# Reading a minibinder's interface with a TubC docking domain

The target, a bacterial TubC N-terminal docking domain-containing protein: MNALDLIFKIRSRGYSVIVDGSCLDITPISDLPLDDIPAELLHQLEQNKPEILCALHRETELIRLVFLVSNHRGLSQQEHQEAFASALRDQPNSLIQFAIYAHTLGLL

The starting minibinder, 84 residues long: MSRPTFEIRPAEIGGELFQALVAYSRDERGRPEVEREFLFGSTPEGRERLVEEQIPDPEEREEVRRLLEAYDRLREEARRRRIR

Backbone model:
């Protein structure tokens, strides 16, 4: 199971995953009742921590790039959300593509 | 007219929950209207960069930084696990 799959599984349970130095903090994102995190999932997070940290840093950069390009284009709030959903679904290709877009537009 | 108000709330994007900084105003009837939603990523550095790049007004940036500090305190109190 790759880092993005592990992050998705945690977030789908209503938790956030936050980088704190070399550590990961797992917290509920809302006050709603949440299922416990399965011990096997926690173990997989521990076993794959370096890859998860790297994936979260790349995701953060992708989010930044999508904002830069979307703001330049004057997209509506709905169009912003659609762009984020599309980009986050295919992060490796989107990161490259949005870096090229931002560079070409002079935003970097 | 009036300055936007900022909040932090969950946003669902592509089936995943993220935290977002939301700027909203109220219309003439007092109803909230979202002006912008800023997905802030899972790193402190990226979050700081978002504030610097996306919120040009210094007073609003200071308000948002105070909000984020309060959010961090609540997050730390609610933390379920820390993976070292």

The site spans the target's strands around Tyr15 to Pro28, neighbouring loops, and a helical face that includes Ile63, Phe67 and Phe84. Nothing here was measured: every structure and outcome is a computer prediction. Each mutant is compared with the parent sequence, the best design so far. Substitutions always refer to the binder.

## Mutant 1

What does p.Gly41Ala + p.Ser42Ala + p.Arg81Ala do, given that Gly41 grazes the target, Ser42 hydrogen-bonds to target Arg11, Val17, Val19 and Thr60, and Arg81 touches target Ile26 and Leu42?

It is predicted to be very harmful. The binder shifts, and Ala41 and Ala42 find no steady contact, though Ala81 holds target Ile26. Together, the substitutions may unseat the loop.

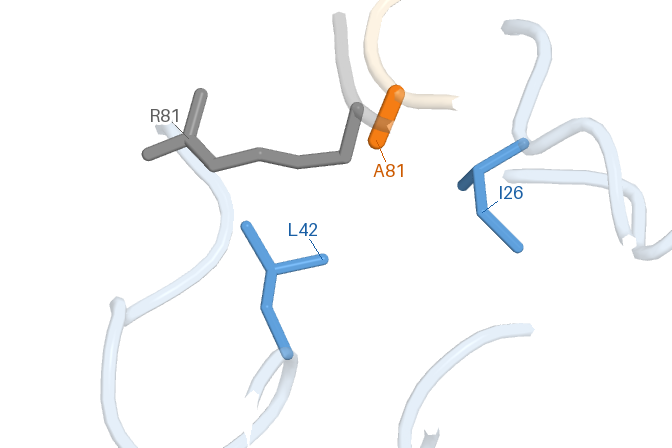
Binder p.Arg81Ala (old side chain gray, new orange) with target Ile26 and Leu42 (blue). These views use one predicted model apiece and draw its polar contacts as dashes; a bond that most other predictions lack is treated as absent in the text.

## Mutant 2

Binder Arg36 and Glu37 hydrogen-bond to target Asn71 and Gln81, while Glu45 brushes target His57. How does p.Arg36Val + p.Glu37Gln + p.Glu45Leu fare?

It scores far below the parent sequence, with no reliable binding arrangement. Valine cannot replace arginine's hydrogen bond, which may contribute.

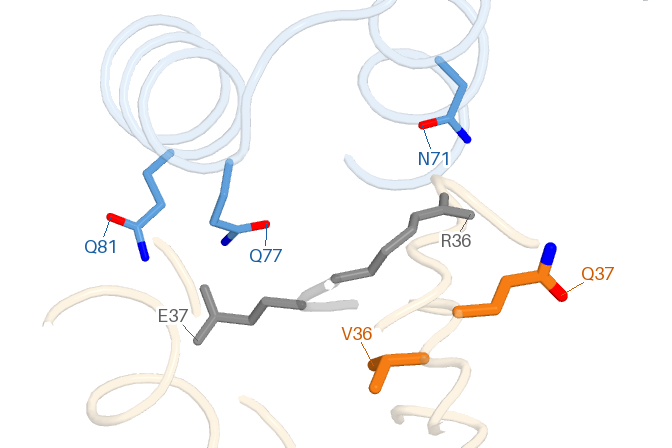
Binder p.Arg36Val + p.Glu37Gln overlaid on the parent's pose, with target Asn71, Gln77 and Gln81.

## Mutant 3

What follows from p.Ser42Asp + p.Ala78Val + p.Arg82Gln, where Ser42 sits against target Val17 to Val19, Ala78 skims target Pro28, and Arg82 forms salt bridges with target Asp20 and Asp25?

Affinity is expected to fall sharply. Asp42 pairs with target Arg11 but approaches Glu59, Val78 contacts target Pro28, and Gln82 hydrogen-bonds to target Asp25. Repulsion and lost salt bridges may outweigh the gains.

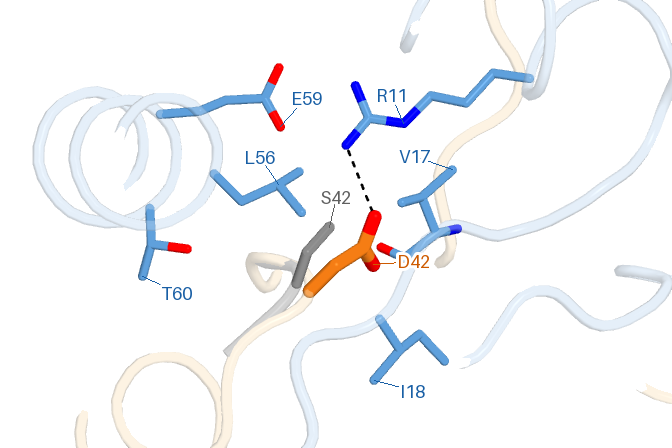
Binder p.Ser42Asp with target Arg11, Val17, Ile18 and Glu59.

## Mutant 4

Binder Phe18 rests on target Arg11 and Leu88, and Ser42 also reaches that arginine. What does p.Phe18Tyr + p.Ser42Ala change?

It is predicted to be harmless. Tyr18 adds hydrogen bonds to target Arg11 and Glu59, while Ala42 keeps its backbone pairing with target Val19. The serine hydroxyl appears dispensable here.

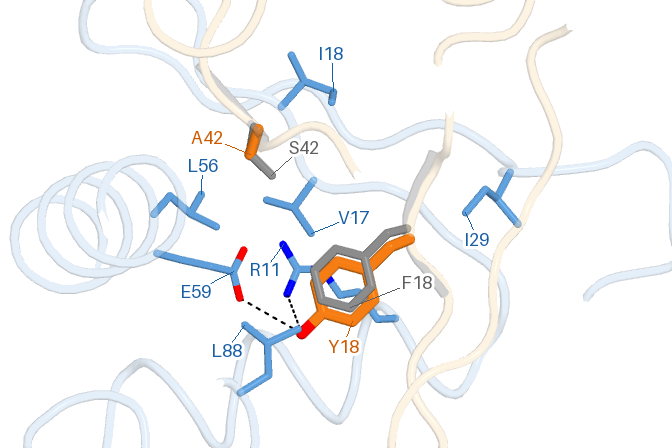
Binder p.Phe18Tyr + p.Ser42Ala with target Arg11, Val17, Glu59 and Leu88.

## Mutant 5

Binder Leu50 touches target Phe67, while Glu53 and Arg75 pair with target Arg64 and Asp25. Where does p.Leu50Phe + p.Glu53Leu + p.Arg75Pro land?

It is a far poorer predicted binder, and its placement is uncertain. Neither salt bridge can form, and proline may disrupt the binder's second helix.

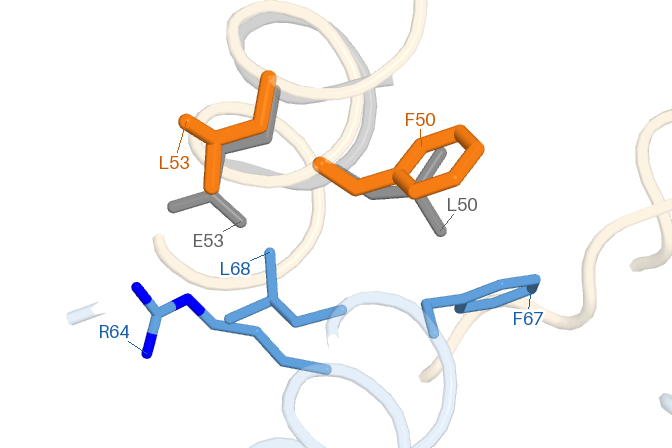
Binder p.Leu50Phe + p.Glu53Leu overlaid on the parent's pose, with target Arg64, Phe67 and Leu68.

## Mutant 6

What about p.Arg36Glu + p.Leu39Arg, with Arg36 bonded to target Asn71 and Leu39 nestled among target Ile63, Phe67 and Phe84?

This is predicted to destabilize the complex greatly, leaving no dependable pose. Burying a charge in that hydrophobic patch is a plausible cause.

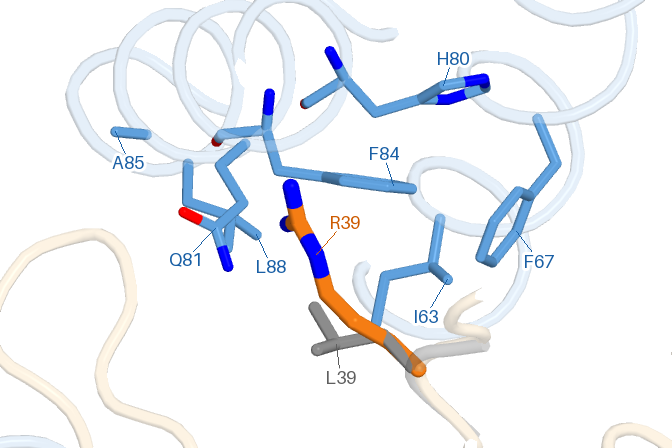
Binder p.Leu39Arg overlaid on the parent's pose, with target Ile63, Phe67 and Phe84.

## Mutant 7

Binder Glu16 and Arg79 form salt bridges with target Arg11 and Asp25. How does p.Glu16Asp + p.Arg79Phe compare?

It scores level with the parent sequence. Asp16 keeps its bridge, and Phe79 lies against target Tyr15 and Pro28, perhaps trading charge pairing for packing.

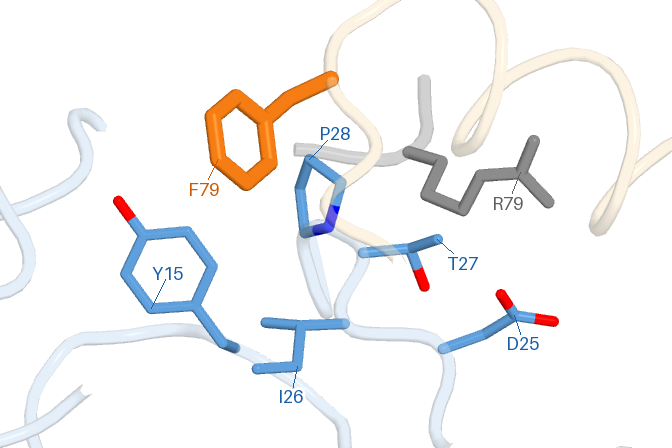
Binder p.Arg79Phe with target Tyr15, Asp25 and Pro28.

## Mutant 8

Binder Gly14 grazes target Phe8, Phe18 covers target Arg11 and Leu88, and Ile83 pairs backbones with target Leu24. What comes of p.Gly14Arg + p.Phe18Asn + p.Ile83Pro?

It is predicted to be very harmful, and no convincing complex emerges. Proline lacks the backbone NH used in strand pairing, though losing the aromatic ring could also matter.

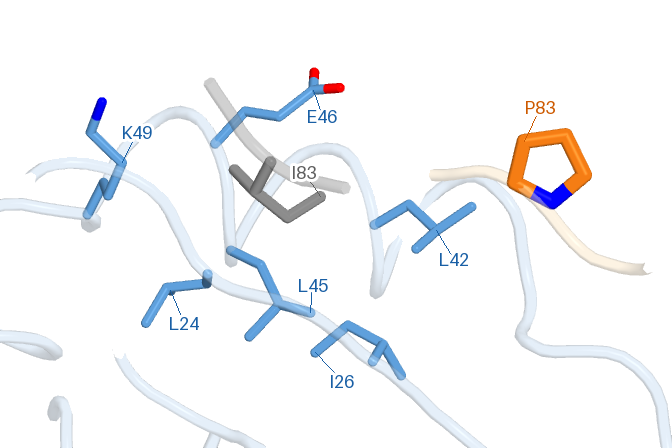
Binder p.Ile83Pro overlaid on the parent's pose, with target Leu24, Glu46 and Lys49.

## Mutant 9

With Leu39 in the target's hydrophobic patch and Arg82 at its Asp20 and Asp25, what does p.Leu39Met + p.Arg82Trp do?

It is expected to reduce affinity greatly. Met39 preserves the leucine's contacts, but Trp82 finds no stable partner, making the lost salt bridges the likelier cause.

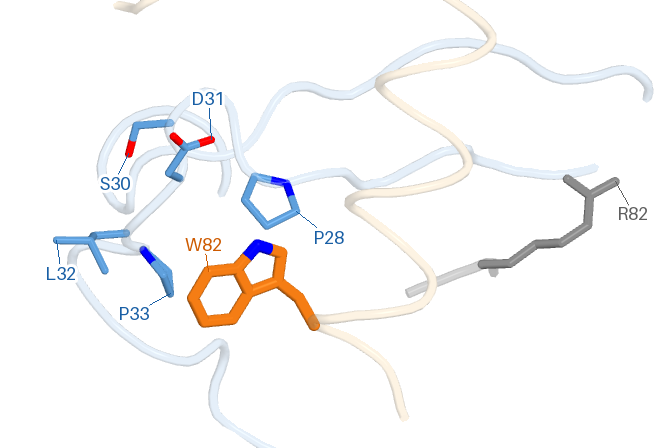
Binder p.Arg82Trp, with the old binder overlaid on the new pose, and target Pro28, Ser30 and Asp31.

## Mutant 10

Binder Glu53 pairs with target Arg64, and Arg80 engages target Tyr15, Ile26 and Asp36. How does p.Glu53Gln + p.Arg80Ser rank?

It scores below the parent sequence. Gln53 hardly reaches the target, and Ser80 touches only target Thr27. Lost salt bridges and strand pairing probably contribute.

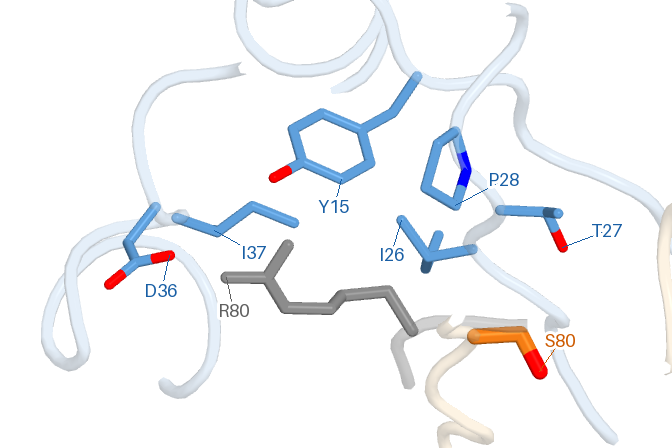
Binder p.Arg80Ser with target Tyr15, Ile26, Thr27 and Asp36.

## Mutant 11

What happens with p.Gln19Leu + p.Arg82Gln, where Gln19 hydrogen-bonds to the backbone of target Ile29 and Arg82 bridges target Asp20 and Asp25?

The mutant is a much poorer predicted binder, with no trustworthy pose. Suspicion again falls on removing the charge at binder position 82.

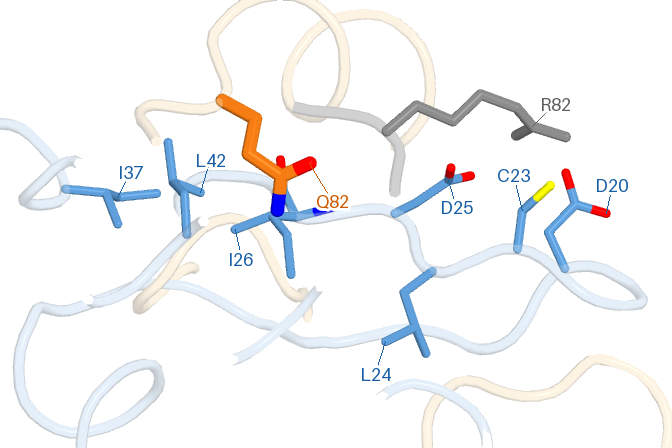
Binder p.Arg82Gln overlaid on the parent's pose, with target Asp20, Cys23 and Asp25.

## Mutant 12

Binder Phe18 contacts target Arg11 and Leu88, Phe38 target Phe67, and Arg84 target Cys23 and Lys49. What does p.Phe18Thr + p.Phe38Leu + p.Arg84Asp bring?

It is predicted to be harmful. Leu38 and Asp84 retain those contacts, but Thr18 only brushes target Ile29, suggesting that the ring is missed.

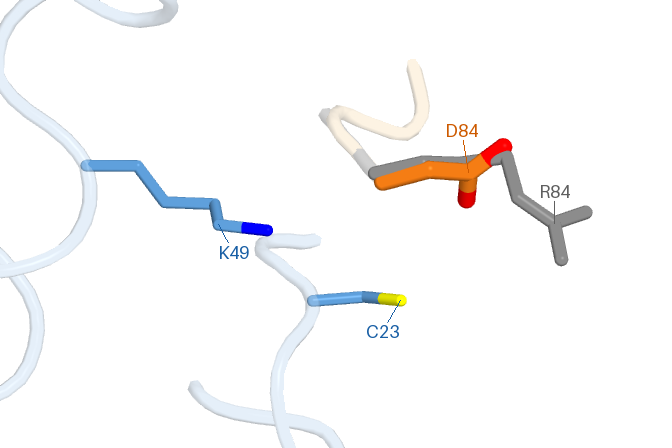
Binder p.Arg84Asp with target Cys23 and Lys49.

## Mutant 13

Binder Ser42 pairs with target Val19, Arg49 lies against the like-charged target Arg64, and Arg81 touches target Ile26 and Leu42. How does p.Ser42Pro + p.Arg49Phe + p.Arg81Ala do?

Predicted affinity is essentially unchanged. Pro42 and Ala81 keep their backbone bonds. Phe49 spreads over target Arg64, Phe67 and Leu68, possibly offsetting the salt bridge that binder Glu53 loses.

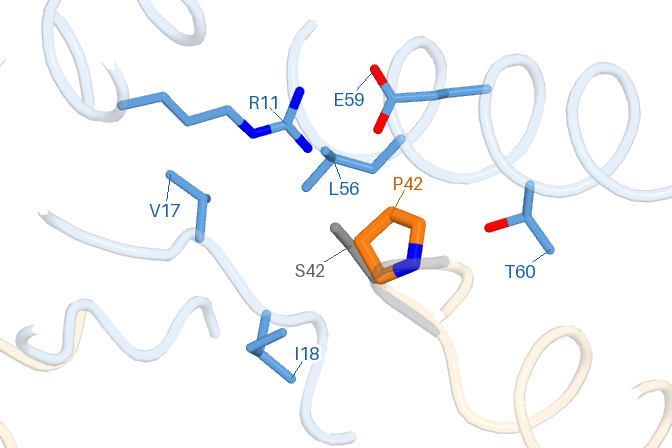
Binder p.Ser42Pro with target Arg11, Val17, Ile18 and Leu56.

## Mutant 14

What results from p.Gly46Asn + p.Gln54Phe + p.Arg82Glu, given that Gly46 skims target Thr60, Gln54 bonds to target Asn71, and Arg82 faces the target's aspartates?

It scores far below the parent sequence. Asn46 contacts target Thr60, and Phe54 swaps its hydrogen bond for packing on target Leu68. Glu82 sits near target Asp20, probably turning attraction into repulsion.

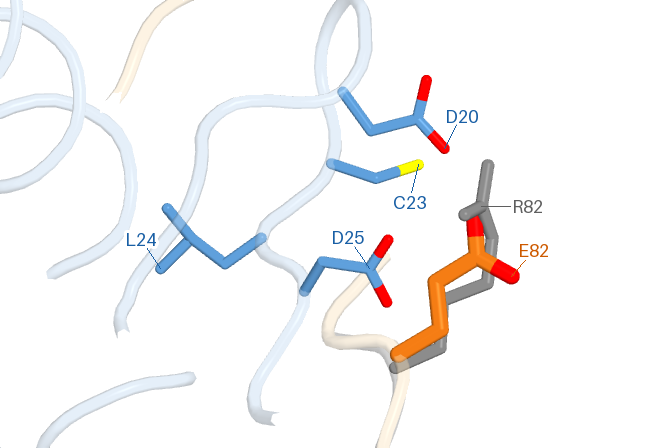
Binder p.Arg82Glu with target Asp20, Cys23 and Asp25.

## Mutant 15

Binder Phe18 rests on target Arg11 and Leu88, Gln19 bonds to target Ile29, and Ala78 grazes target Thr27 and Pro28. What does p.Phe18Tyr + p.Gln19Asn + p.Ala78Arg do?

It is predicted to be helpful and becomes the parent sequence. Tyr18 and Asn19 keep their packing, though Asn19 lacks the hydrogen bond. Arg78 reaches the target's Ser30 backbone and Asp31, a plausible source of the gain, although it is not tested alone.

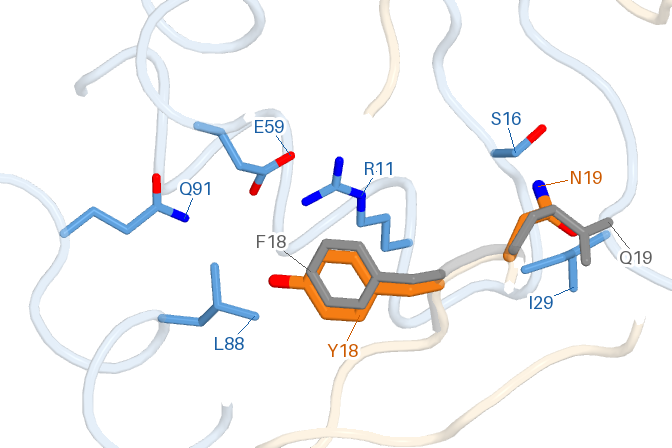
Binder p.Phe18Tyr + p.Gln19Asn with target Arg11, Ile29 and Leu88.

## Mutant 16

Binder Glu37 bonds to target Gln77 and Gln81, Arg49 abuts target Arg64, and Arg80 engages target Tyr15 and Asp36. How does p.Glu37Asn + p.Arg49Lys + p.Arg80Met fare?

It is a poorer predicted binder. Lys49 behaves like the arginine, Asn37 loses its hydrogen bonds, and Met80 packs without polar side-chain bonds. Those losses may explain the decline.

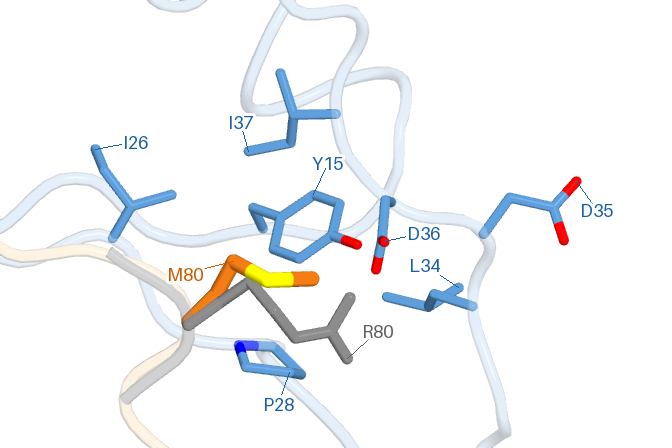
Binder p.Arg80Met with target Tyr15, Ile26 and Asp36.

## Mutant 17

Binder Tyr71 has no lasting target contact, while Arg81 touches target Leu42 and pairs backbones with Ile26. What does p.Tyr71Trp + p.Arg81Ala offer?

It is expected to enhance affinity, and both substitutions join the parent sequence. Trp71 reaches target Ile18, while Ala81 keeps the backbone pairing and packs against target Ile26. The larger ring may help by covering hydrophobic surface.

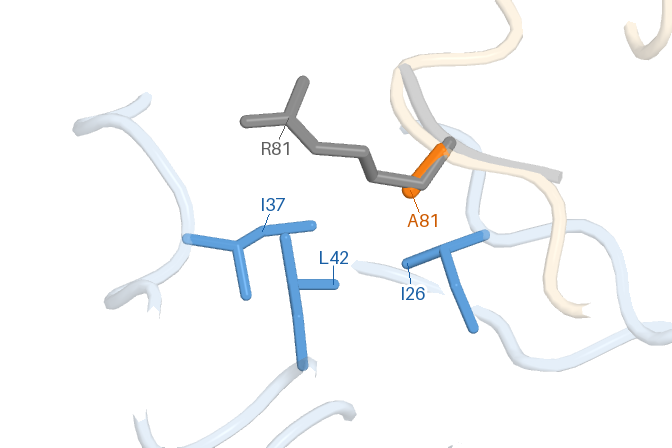
Binder p.Arg81Ala with target Ile26, Ile37 and Leu42.

## Mutant 18

With Glu16 against target Phe8 and Gly41 skimming target Thr60 and Ile63, what does p.Glu16Gln + p.Gly41Ala change?

It scores about the same and is not adopted. Gln16 hydrogen-bonds to target Arg11 and Ala41 contacts target Thr60, but bonds to target Asn71 disappear, perhaps cancelling the gain.

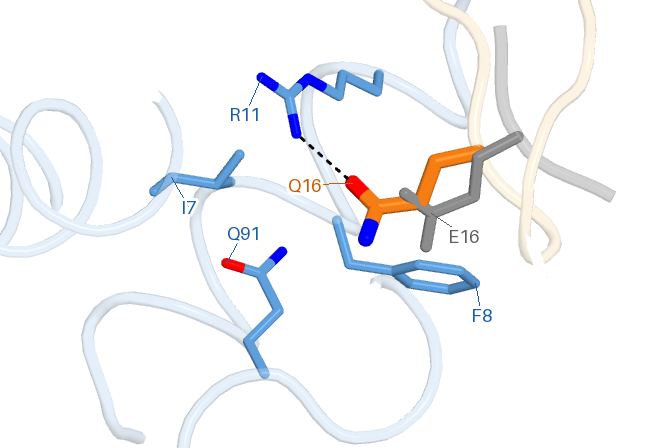
Binder p.Glu16Gln with target Phe8 and Arg11.

## Mutant 19

Binder Leu17 touches target Ile29, and Ser42 lies along target Val17 to Val19. What follows from p.Leu17Ala + p.Ser42Ala?

It is predicted to be harmless, and the parent sequence stays. Ala17 gains a backbone bond with target Arg11, and Ala42 still pairs with target Val19. Backbone contacts may suffice here.

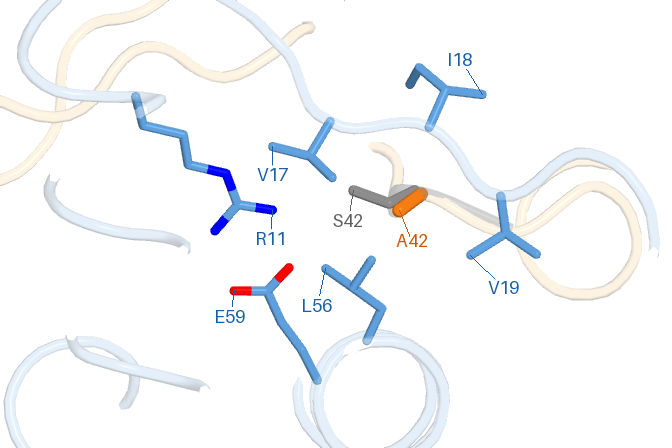
Binder p.Ser42Ala with target Val17, Ile18, Val19 and Leu56.

## What this target wants

The best design is mutant 17, carrying p.Phe18Tyr + p.Gln19Asn + p.Tyr71Trp + p.Ala78Arg + p.Arg81Ala. It scores far above the start, with a confidently modelled interface.

Its sequence: MSRPTFEIRPAEIGGELYNALVAYSRDERGRPEVEREFLFGSTPEGRERLVEEQIPDPEEREEVRRLLEAWDRLREERRRARIR

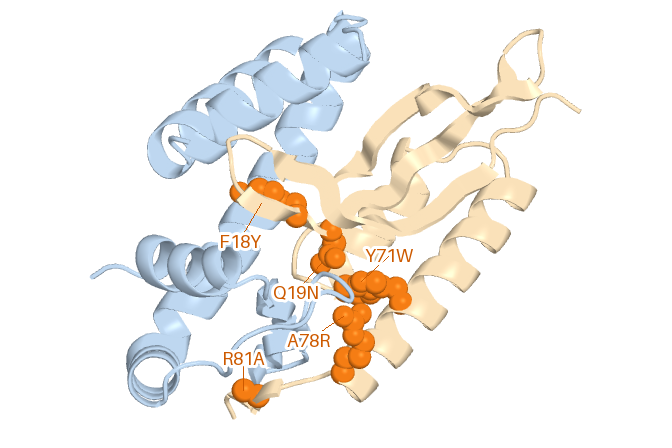
The final complex, with the target pale blue, the binder pale orange and side chains that differ from the start as orange spheres.

Because substitutions come in groups, individual preferences are inferences. The predictions favor a binder strand at positions 80 to 83 paired with target Leu24 and Ile26, with arginines along and beside it: Arg82 for target Asp20 and Asp25, Arg80 for target Tyr15, and Arg78 for target Asp31. Every mutant replacing Arg82 or Arg80 is a poorer predicted binder.

They also favor a hydrophobic residue at binder position 39 for target Ile63 and Phe84, an aromatic ring at 18 for target Arg11 and Leu88, and tryptophan at 71 for target Ile18. Binder Arg36, Glu37 and Glu53 supply polar contacts to the helical face. Binder positions 42 and 81 can accept alanine when their backbone bonds survive.

The predictions disfavor charge at binder position 39, acidic residues at 42 or 82, proline at 75 or 83, and combining alanines at 41, 42 and 81.